# A nanobody against a bacterial ABM domain-containing protein

The nanobody covered a mixed surface of its target, a bacterial ABM domain-containing protein: an acidic stretch of helix, an exposed strand, and a patch of aromatic side chains.

Target sequence: MFLVIWKFEINEKLQKEFEELYGQNGKWVKLFKNDNSYIKTELIKDISQPNIYVTIDHWKSKSIYEKFLKESKVQFEIIDQEGEGLTKSEIKIGWFETLENI

Starting nanobody: EVQLVESGGGLVQPGGSLRLSCAASGFRFKRYVMAWFRQAPGKEREFVAESEAYRPTKYGASVVGRFTMSRDDSKNTVYLQMNSLRAEDTAVYYCAAKSIHENSDIFDYWGQGTLVTVSS

A model of the two together, with the target as the first chain:
Amino acid sequence: MFLVIWKFEINEKLQKEFEELYGQNGKWVKLFKNDNSYIKTELIKDISQPNIYVTIDHWKSKSIYEKFLKESKVQFEIIDQEGEGLTKSEIKIGWFETLENI
Amino acid sequence: EVQLVESGGGLVQPGGSLRLSCAASGFRFKRYVMAWFRQAPGKEREFVAESEAYRPTKYGASVVGRFTMSRDDSKNTVYLQMNSLRAEDTAVYYCAAKSIHENSDIFDYWGQGTLVTVSS
Repeated sequence: MFLVIWKFEINEKLQKEFEELYGQNGKWVKLFKNDNSYIKTELIKDISQPNIYVTIDHWKSKSIYEKFLKESKVQFEIIDQEGEGLTKSEIKIGWFETLENI
Repeated sequence: EVQLVESGGGLVQPGGSLRLSCAASGFRFKRYVMAWFRQAPGKEREFVAESEAYRPTKYGASVVGRFTMSRDDSKNTVYLQMNSLRAEDTAVYYCAAKSIHENSDIFDYWGQGTLVTVSS
């Protein structure tokens, strides 16, 4: 399993809008669901820092995710631009693979 | 259309200083890793510095302590302050960019370059 993990500090007055865009019924998940290799997105909130969110995007493989980025570039950039004003910072934590049988 | 335009190159004496600029357009600047590379005649292109939003700047070993890269997101511009210049710093300096959404060492966009000559 392949994971893409992002950390966000949100504009505190736009919390509802951020959660709508990045949540299960938001435009990001709708875009990702068009690809059969997409599994799910977890949107989680730091208990100690209420303006800090993390997304964990689950994909079947790295190579398919890379193909998705190339094929969906226009729609990806439209949604990314729509969300830019909702956050004070966006940091890629990284790309990860789960370890099988550990 | 993506454009990267370097400026500020020129002739300078050893021990001198120059400040390079790279103005970017055609992409969302905060979403890109910006870098400086250089290429001397007959040599391979060398990494100089890179800057990503919210992360520390990285430097090539040959320039650390002498060069400072900075980023101004409001002007879509990166800078390279070059101090204590040496003859071996003579090269064409290139600005480059890659998306933060890709996990590759390959830079997709390149400027035309600006020549820096360090000579007495």

All structures and changes in binding described here were predicted by computer, and none was measured at the bench. Residues are numbered sequentially along each chain, not by an antibody scheme.

At the start, the binder's CDR1 loop faced target Asp80 and Glu84, CDR2 lay along the target strand from Ser89 to Lys92, and CDR3 reached target Trp6, Phe76 and Trp95. Each design was made from the best so far, the incumbent, and compared with it.

## The acidic helix and the exposed strand

Design 1 combined Arg28Glu, Lys30Ala and Tyr54Arg. Binder Arg28 had formed salt bridges with target Asp80 and Glu84, binder Lys30 had grazed the same glutamate, and binder Tyr54 had rested on target Ser89, Glu90 and Ile91. The design ranked worse and had no reliable pose. Putting a carboxylate beside an acidic helix was a plausible cause, though the mutations were not separated.

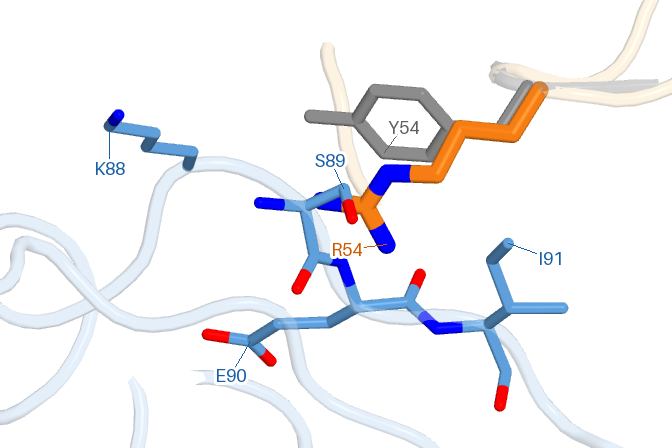
Tyr54Arg laid onto the earlier pose, with the old side chain gray, the new one orange, and target Lys88, Ser89, Glu90 and Ile91 blue. These views use one predicted model apiece and draw its polar contacts as dashes; some don't hold up in repeat predictions, and the text doesn't count them.

Design 2 carried Arg31Asn, Ile100Thr and Tyr109Ser. Binder Arg31 had paired with target Asp80 and Glu90. Binder Ile100 had packed against target Trp6 and made a backbone hydrogen bond to target Lys92, while binder Tyr109 had skimmed target Lys73. It ranked lower, and its placement was uncertain. Lost charge pairing or a smaller nonpolar surface could have been responsible.

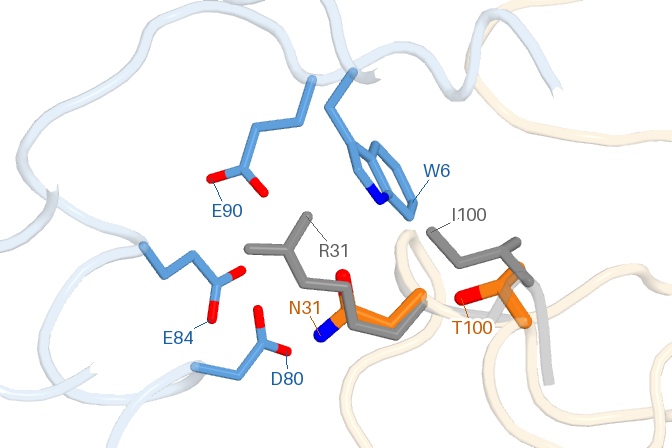
Arg31Asn and Ile100Thr laid onto the earlier pose, beside target Trp6, Asp80, Glu84 and Glu90.

Design 3 made only Arg28Pro. Besides its salt bridges, the arginine had touched target Gln81 and hydrogen-bonded to the backbone of target Asp80. The proline version ranked worse, with no dependable pose. The arginine's contacts probably mattered, although proline could also have distorted the loop.

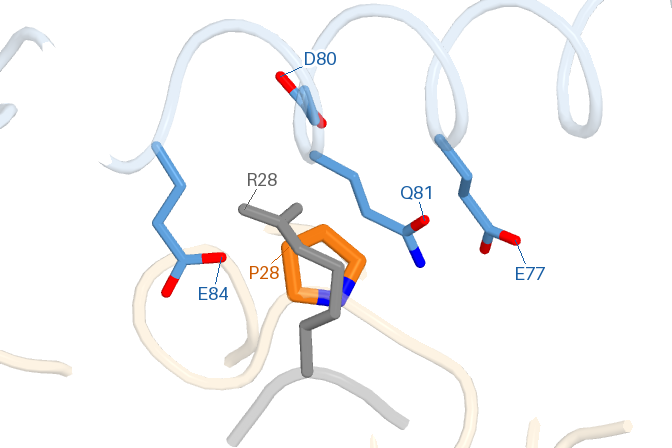
Arg28Pro near target Glu77, Asp80, Gln81 and Glu84.

Design 4 brought together Tyr32Asp, Tyr54Ala and Arg55His. In the binder, Tyr32 had lacked a steady partner, Tyr54 had covered the target strand, and Arg55 had bonded to the backbone of target Lys92. This ranked lower, leaving the starting sequence as incumbent. No clear pose emerged to explain it, but another acid in CDR1 may have been repelled by the acidic helix.

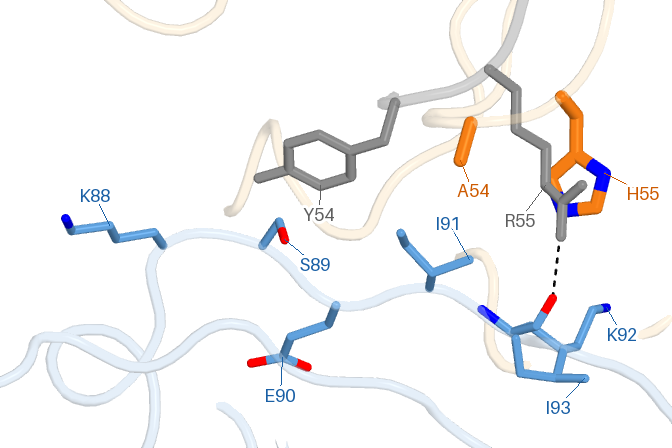
Tyr54Ala and Arg55His along the target segment from Lys88 to Ile93.

## The aromatic patch and the charges around it

Design 5 introduced Tyr54Ser, His101Phe and Asn103Leu. The tyrosine had lain on the target strand, the histidine against target Trp6 and Phe76, and the asparagine against target Trp95. It ranked better, and all three mutations were carried forward.

Binder Phe101 kept the histidine's partners, reached target Asp80 and made a backbone hydrogen bond to target Tyr65. Binder Leu103 spread across target Phe2, Lys62, Tyr65 and Trp95, whereas binder Ser54 had no lasting contact. Salt bridges also appeared from binder Lys30 to target Glu84 and from binder Glu52 to target Lys92. Burying nonpolar side chains among aromatic rings seemed the likeliest benefit, though no mutation could be credited alone.

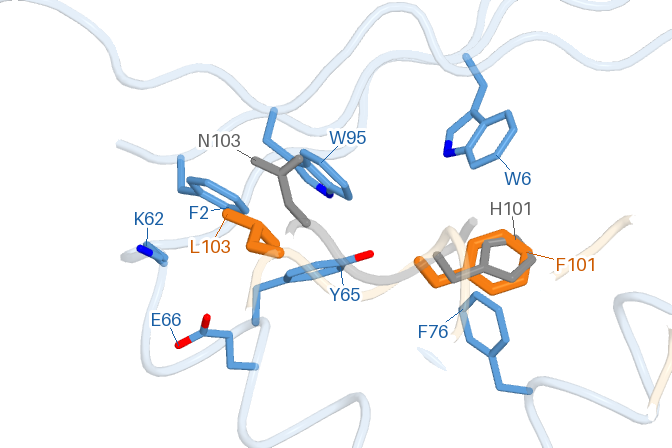
His101Phe and Asn103Leu among target Phe2, Trp6, Tyr65, Phe76 and Trp95.

Design 6 tested Glu52Tyr, Phe101Leu and Glu102Ala. Binder Glu52 had paired with target Lys92, binder Phe101 had sat against target Trp6, Phe76 and Asp80, and binder Glu102 had brushed target Leu69 and Trp95. The result ranked far worse and could not be placed with confidence. Leucine may have been a poor substitute for a flat ring, and the missing salt bridge may have added to the cost.

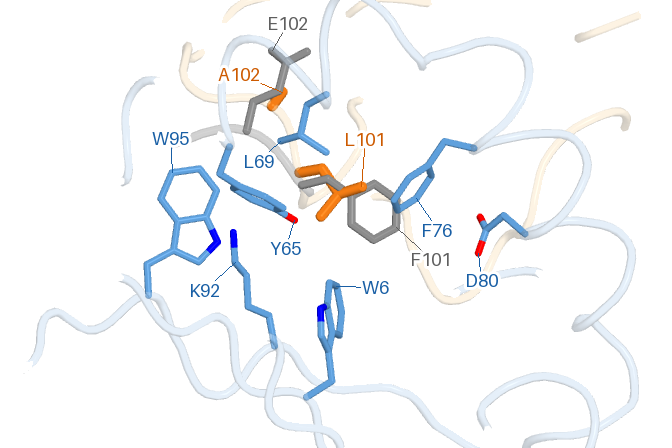
Phe101Leu and Glu102Ala with target Trp6, Tyr65, Leu69, Phe76 and Trp95.

In design 7, Glu52Met alone replaced the acid that had paired with target Lys92. It ranked lower. The methionine only grazed that lysine, and binder Tyr109 lost a hydrogen bond to target Lys73, although binder Leu103 gained contact with target Glu66. In this setting, a salt bridge had apparently been traded for too little packing.

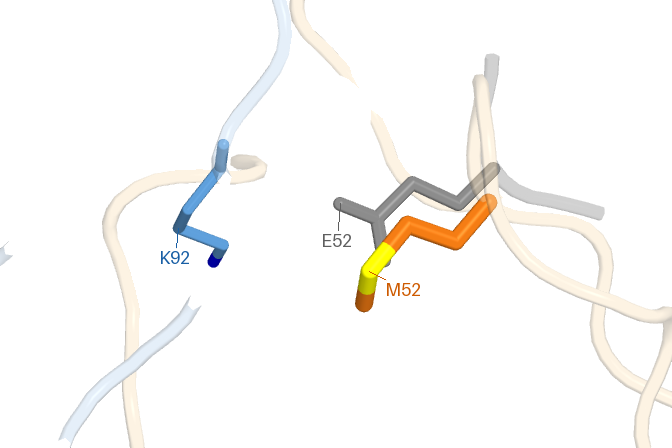
Glu52Met beside target Lys92.

Design 8 isolated Arg31Asn, changing the residue that had bridged target Asp80 and Glu90. It ranked far lower, without a trustworthy pose. Asparagine is short and neutral, so it presumably could not link an acid on the helix to one on the strand as arginine had.

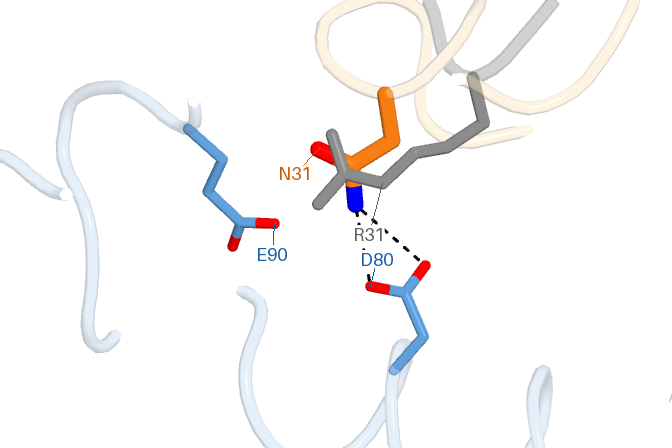
Arg31Asn with target Asp80 and Glu90.

Design 9 made Glu102Thr, at a position that had made only glancing contact with target Leu69 and Trp95. It ranked higher and became the incumbent. Binder Thr102 and the backbone of binder Leu103 both hydrogen-bonded to target Glu66, while binder Phe101 lost contact with target Asp80. Replacing a negative charge with a small hydroxyl-bearing side chain probably let the loop settle beside the target's glutamate.

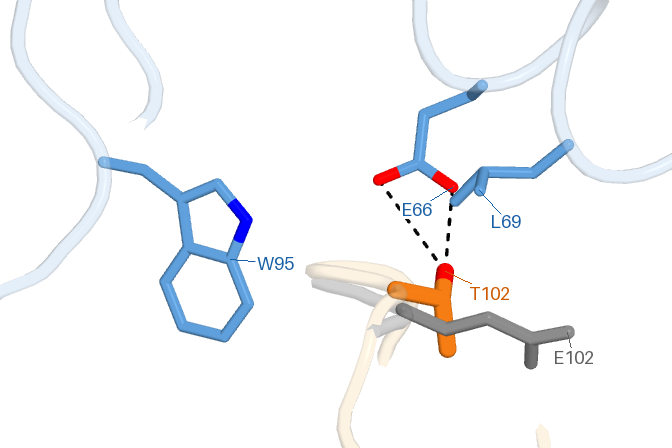
Glu102Thr near target Glu66, Leu69 and Trp95.

## The CDR2 flank and contacts across the loops

Design 10 carried Thr57Pro, where the threonine had held no consistent contact with the target. It ranked about level with the incumbent and was not kept. The proline found no partner either, suggesting a tolerant position outside the interface.

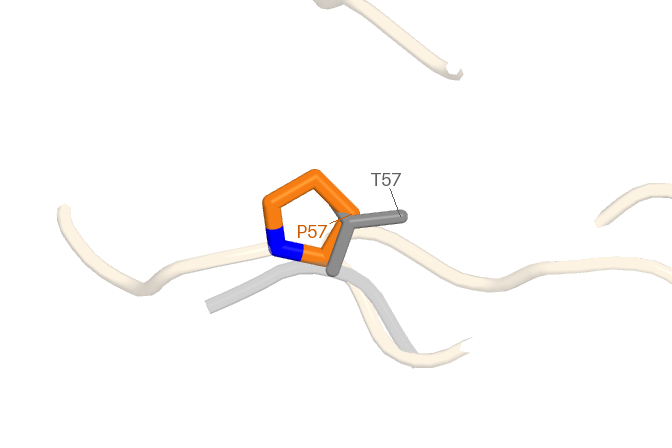
Thr57Pro, with no target residue near enough to draw.

Design 11 combined Arg28Asn, Arg55Gln and Leu103Asn. Binder Arg28 had paired with target Asp80 and Glu84, and binder Arg55 had bonded to the backbone of target Lys92, close to its positive charge. Binder Leu103 had packed against target Phe2, Lys62 and Trp95. The combination ranked far worse.

Binder Asn28 made a hydrogen bond to target Glu84, and binder Gln55 had no stable partner. Binder Asn103 touched target Lys92 and Trp95 but no longer reached target Phe2 or Lys62. The salt bridge from binder Glu52 also disappeared. The new polar contacts probably could not repay the lost charge pairing and nonpolar burial.

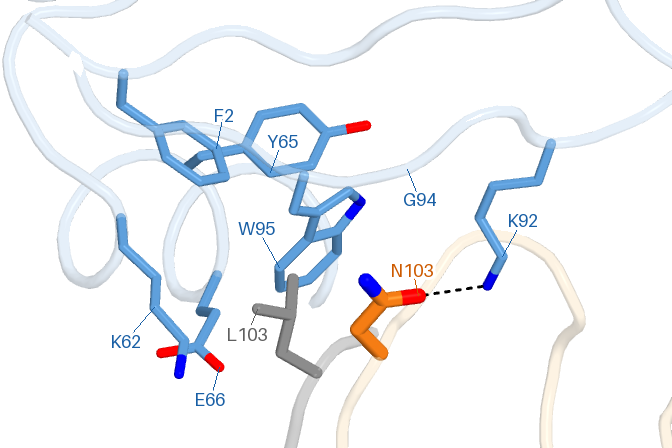
Leu103Asn among target Phe2, Lys62, Glu66, Lys92 and Trp95.

Design 12 made Arg28Thr, Tyr32Asn and Phe101Ile. The arginine had held the acidic helix, the tyrosine had lightly touched target Lys73 and Glu77, and the phenylalanine had lain against target Trp6, Leu69 and Phe76. It ranked far lower, and no convincing complex was predicted. Weakening the charged and aromatic contacts together was a likely explanation.

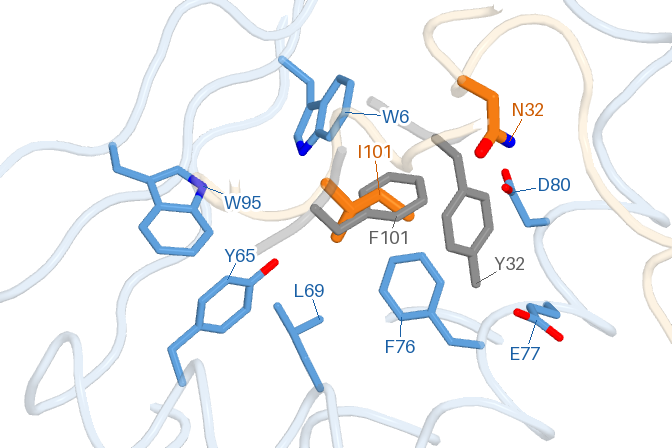
Phe101Ile and Tyr32Asn with target Trp6, Tyr65, Leu69, Phe76 and Glu77.

Design 13 joined Arg28Asn, Glu52Met and Arg55Asn. Binder Arg28 had bridged target Asp80 and Glu84, while binder Glu52 and Arg55 had engaged the side chain and backbone of target Lys92, respectively. This design ranked worse.

Binder Met52 packed against target Lys92, binder Asn55 kept the backbone bond and touched target Ile91, and binder Ser54 bonded to the backbone of target Glu90. However, binder Asn28 had no steady contact, and CDR3 lost hydrogen bonds to target Tyr65 and Glu66. Losses on the helices appeared to outweigh a closer fit along the strand.

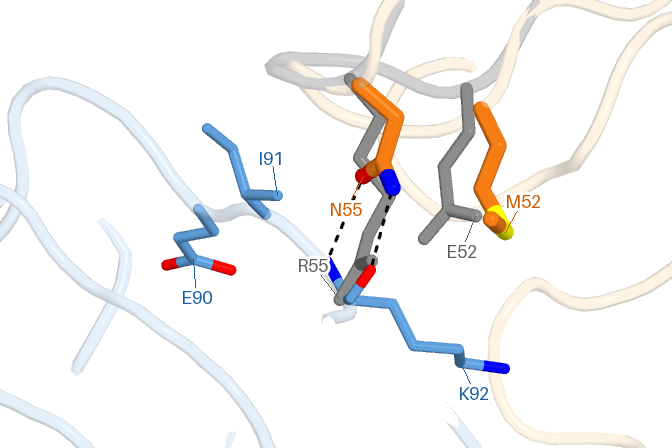
Arg55Asn and Glu52Met beside target Glu90, Ile91 and Lys92, with the old binder laid onto the new pose.

## CDR3 and its neighbours around target Trp6

Design 14 changed one residue, Ile100Arg, whose contact in the incumbent had been a backbone hydrogen bond to target Lys92. It ranked lower. The arginine kept that bond and packed against target Trp6, and binder Phe101 regained target Asp80, so the contacts did not explain the drop. One possibility was the cost of partly burying a charge with no acidic partner on the target.

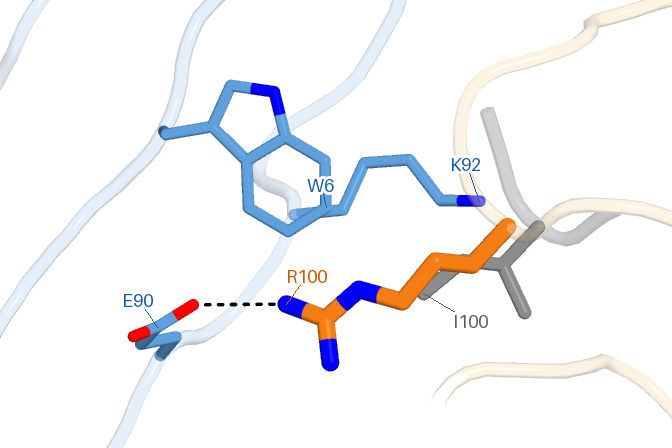
Ile100Arg near target Trp6, Glu90 and Lys92.

Design 15 carried Arg55Gly, Ile100Thr and Tyr109Ser. Binder Arg55 and Ile100 had both hydrogen-bonded with target Lys92, and binder Tyr109 with target Lys73. It ranked far worse, with its position on the target unresolved. Shortening side chains in both CDR2 and CDR3 may have removed too much support.

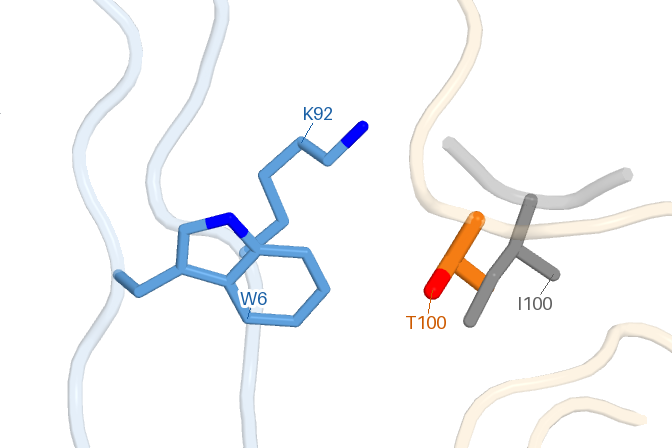
Ile100Thr with target Trp6 and Lys92.

Design 16 introduced Tyr32Asp, Phe101Met and Leu103Ile. The tyrosine had skimmed target Lys73 and Glu77, the phenylalanine had met target Trp6, Leu69 and Phe76, and the leucine had covered target Phe2, Lys62 and Trp95. The design ranked far lower and gave no reliable pose. Both CDR3 replacements were nonpolar, so shape may have mattered, but the new acid near target Glu77 could also have been at fault.

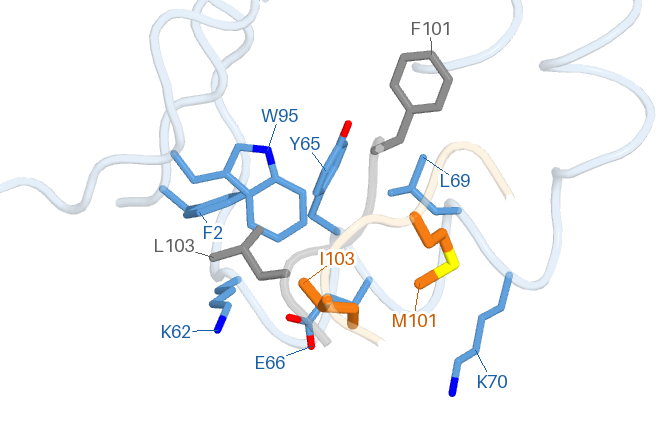
Phe101Met and Leu103Ile among target Phe2, Lys62, Tyr65, Leu69 and Trp95.

Design 17 tested Arg28Ser, Tyr32Val and Leu103Ile. These replaced, in turn, the partner of target Asp80 and Glu84, a light contact with target Lys73 and Glu77, and the leucine against target Phe2 and Trp95. It ranked far worse, and its docking was uncertain. Lost salt bridges probably contributed, and isoleucine, which branches nearer the backbone, may have fitted less well.

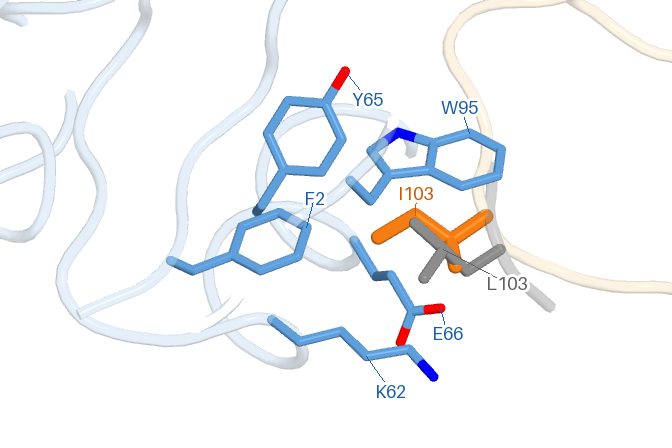
Leu103Ile with target Phe2, Lys62, Tyr65, Glu66 and Trp95.

Design 18 combined Glu52Met, Arg55Asn and Ile100Arg. All three old residues had engaged target Lys92, the glutamate through a salt bridge and the others through hydrogen bonds. It ranked better and became the incumbent.

Binder Met52 packed against target Trp6 and Lys92. Binder Asn55 lay against target Ile91 and Lys92, keeping the backbone bond without placing a positive charge beside the lysine. Binder Arg100 rested on target Trp6 and formed a salt bridge with target Glu90, which it had lacked in design 14. Target Trp6 also gained binder Ala53 as a neighbour and lost binder Phe101. Each mutation had appeared in a lower-ranking design, so the gain probably depended on their combination. Perhaps removing binder Glu52 freed the new arginine to pair with the target's acid.

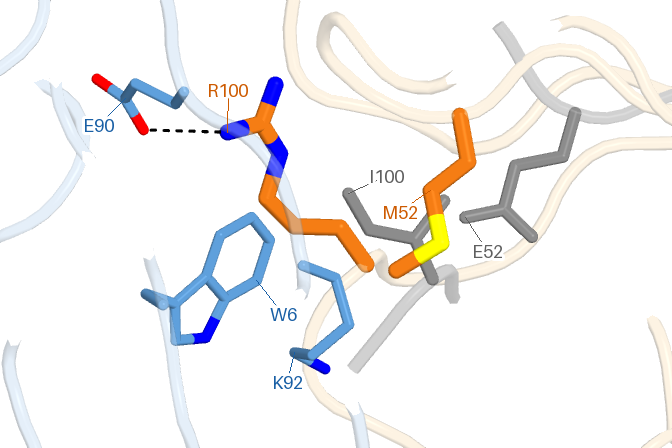
Ile100Arg and Glu52Met beside target Trp6, Glu90 and Lys92.

## The whole interface

Design 18 was the best overall, ranking far higher than the start with a confidently predicted interface. It carried Glu52Met, Tyr54Ser, Arg55Asn, Ile100Arg, His101Phe, Glu102Thr and Asn103Leu.

Final nanobody: EVQLVESGGGLVQPGGSLRLSCAASGFRFKRYVMAWFRQAPGKEREFVAESMASNPTKYGASVVGRFTMSRDDSKNTVYLQMNSLRAEDTAVYYCAAKSRFTLSDIFDYWGQGTLVTVSS

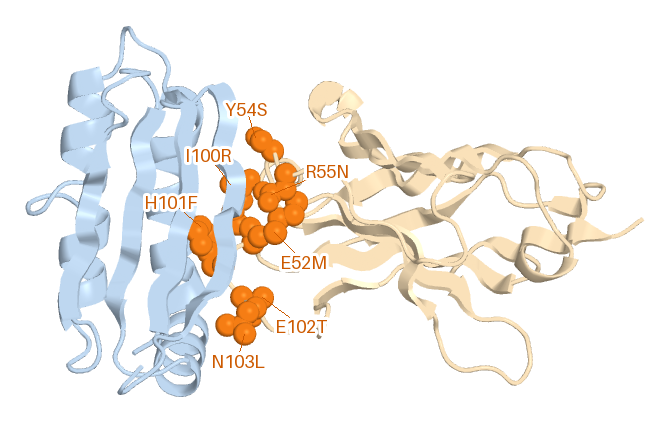
The final complex, with the target pale blue, the binder pale orange, and side chains that differ from the start as orange spheres.

The predictions favored long, positive side chains facing the target's acids: binder Arg28 for target Asp80 and Glu84, and binder Arg31 for target Asp80 and Glu90. On the aromatic patch they favored nonpolar ones, with binder Phe101 against target Trp28, Leu69 and Phe76, and binder Leu103 against target Phe2 and Trp95. Between those two, a small neutral hydrogen-bond donor, binder Thr102, suited target Glu66.

Along the strand, the preferred binder used compact, polar Ser54 and Asn55 to bond to the target backbone, with Met52 and Arg100 covering target Trp6. Those last two were favored together alongside binder Asn55, and neither was favored alone. The predictions argued against removing either CDR1 arginine and, less directly, against adding acids to CDR1 or altering the shapes of binder Phe101 and Leu103.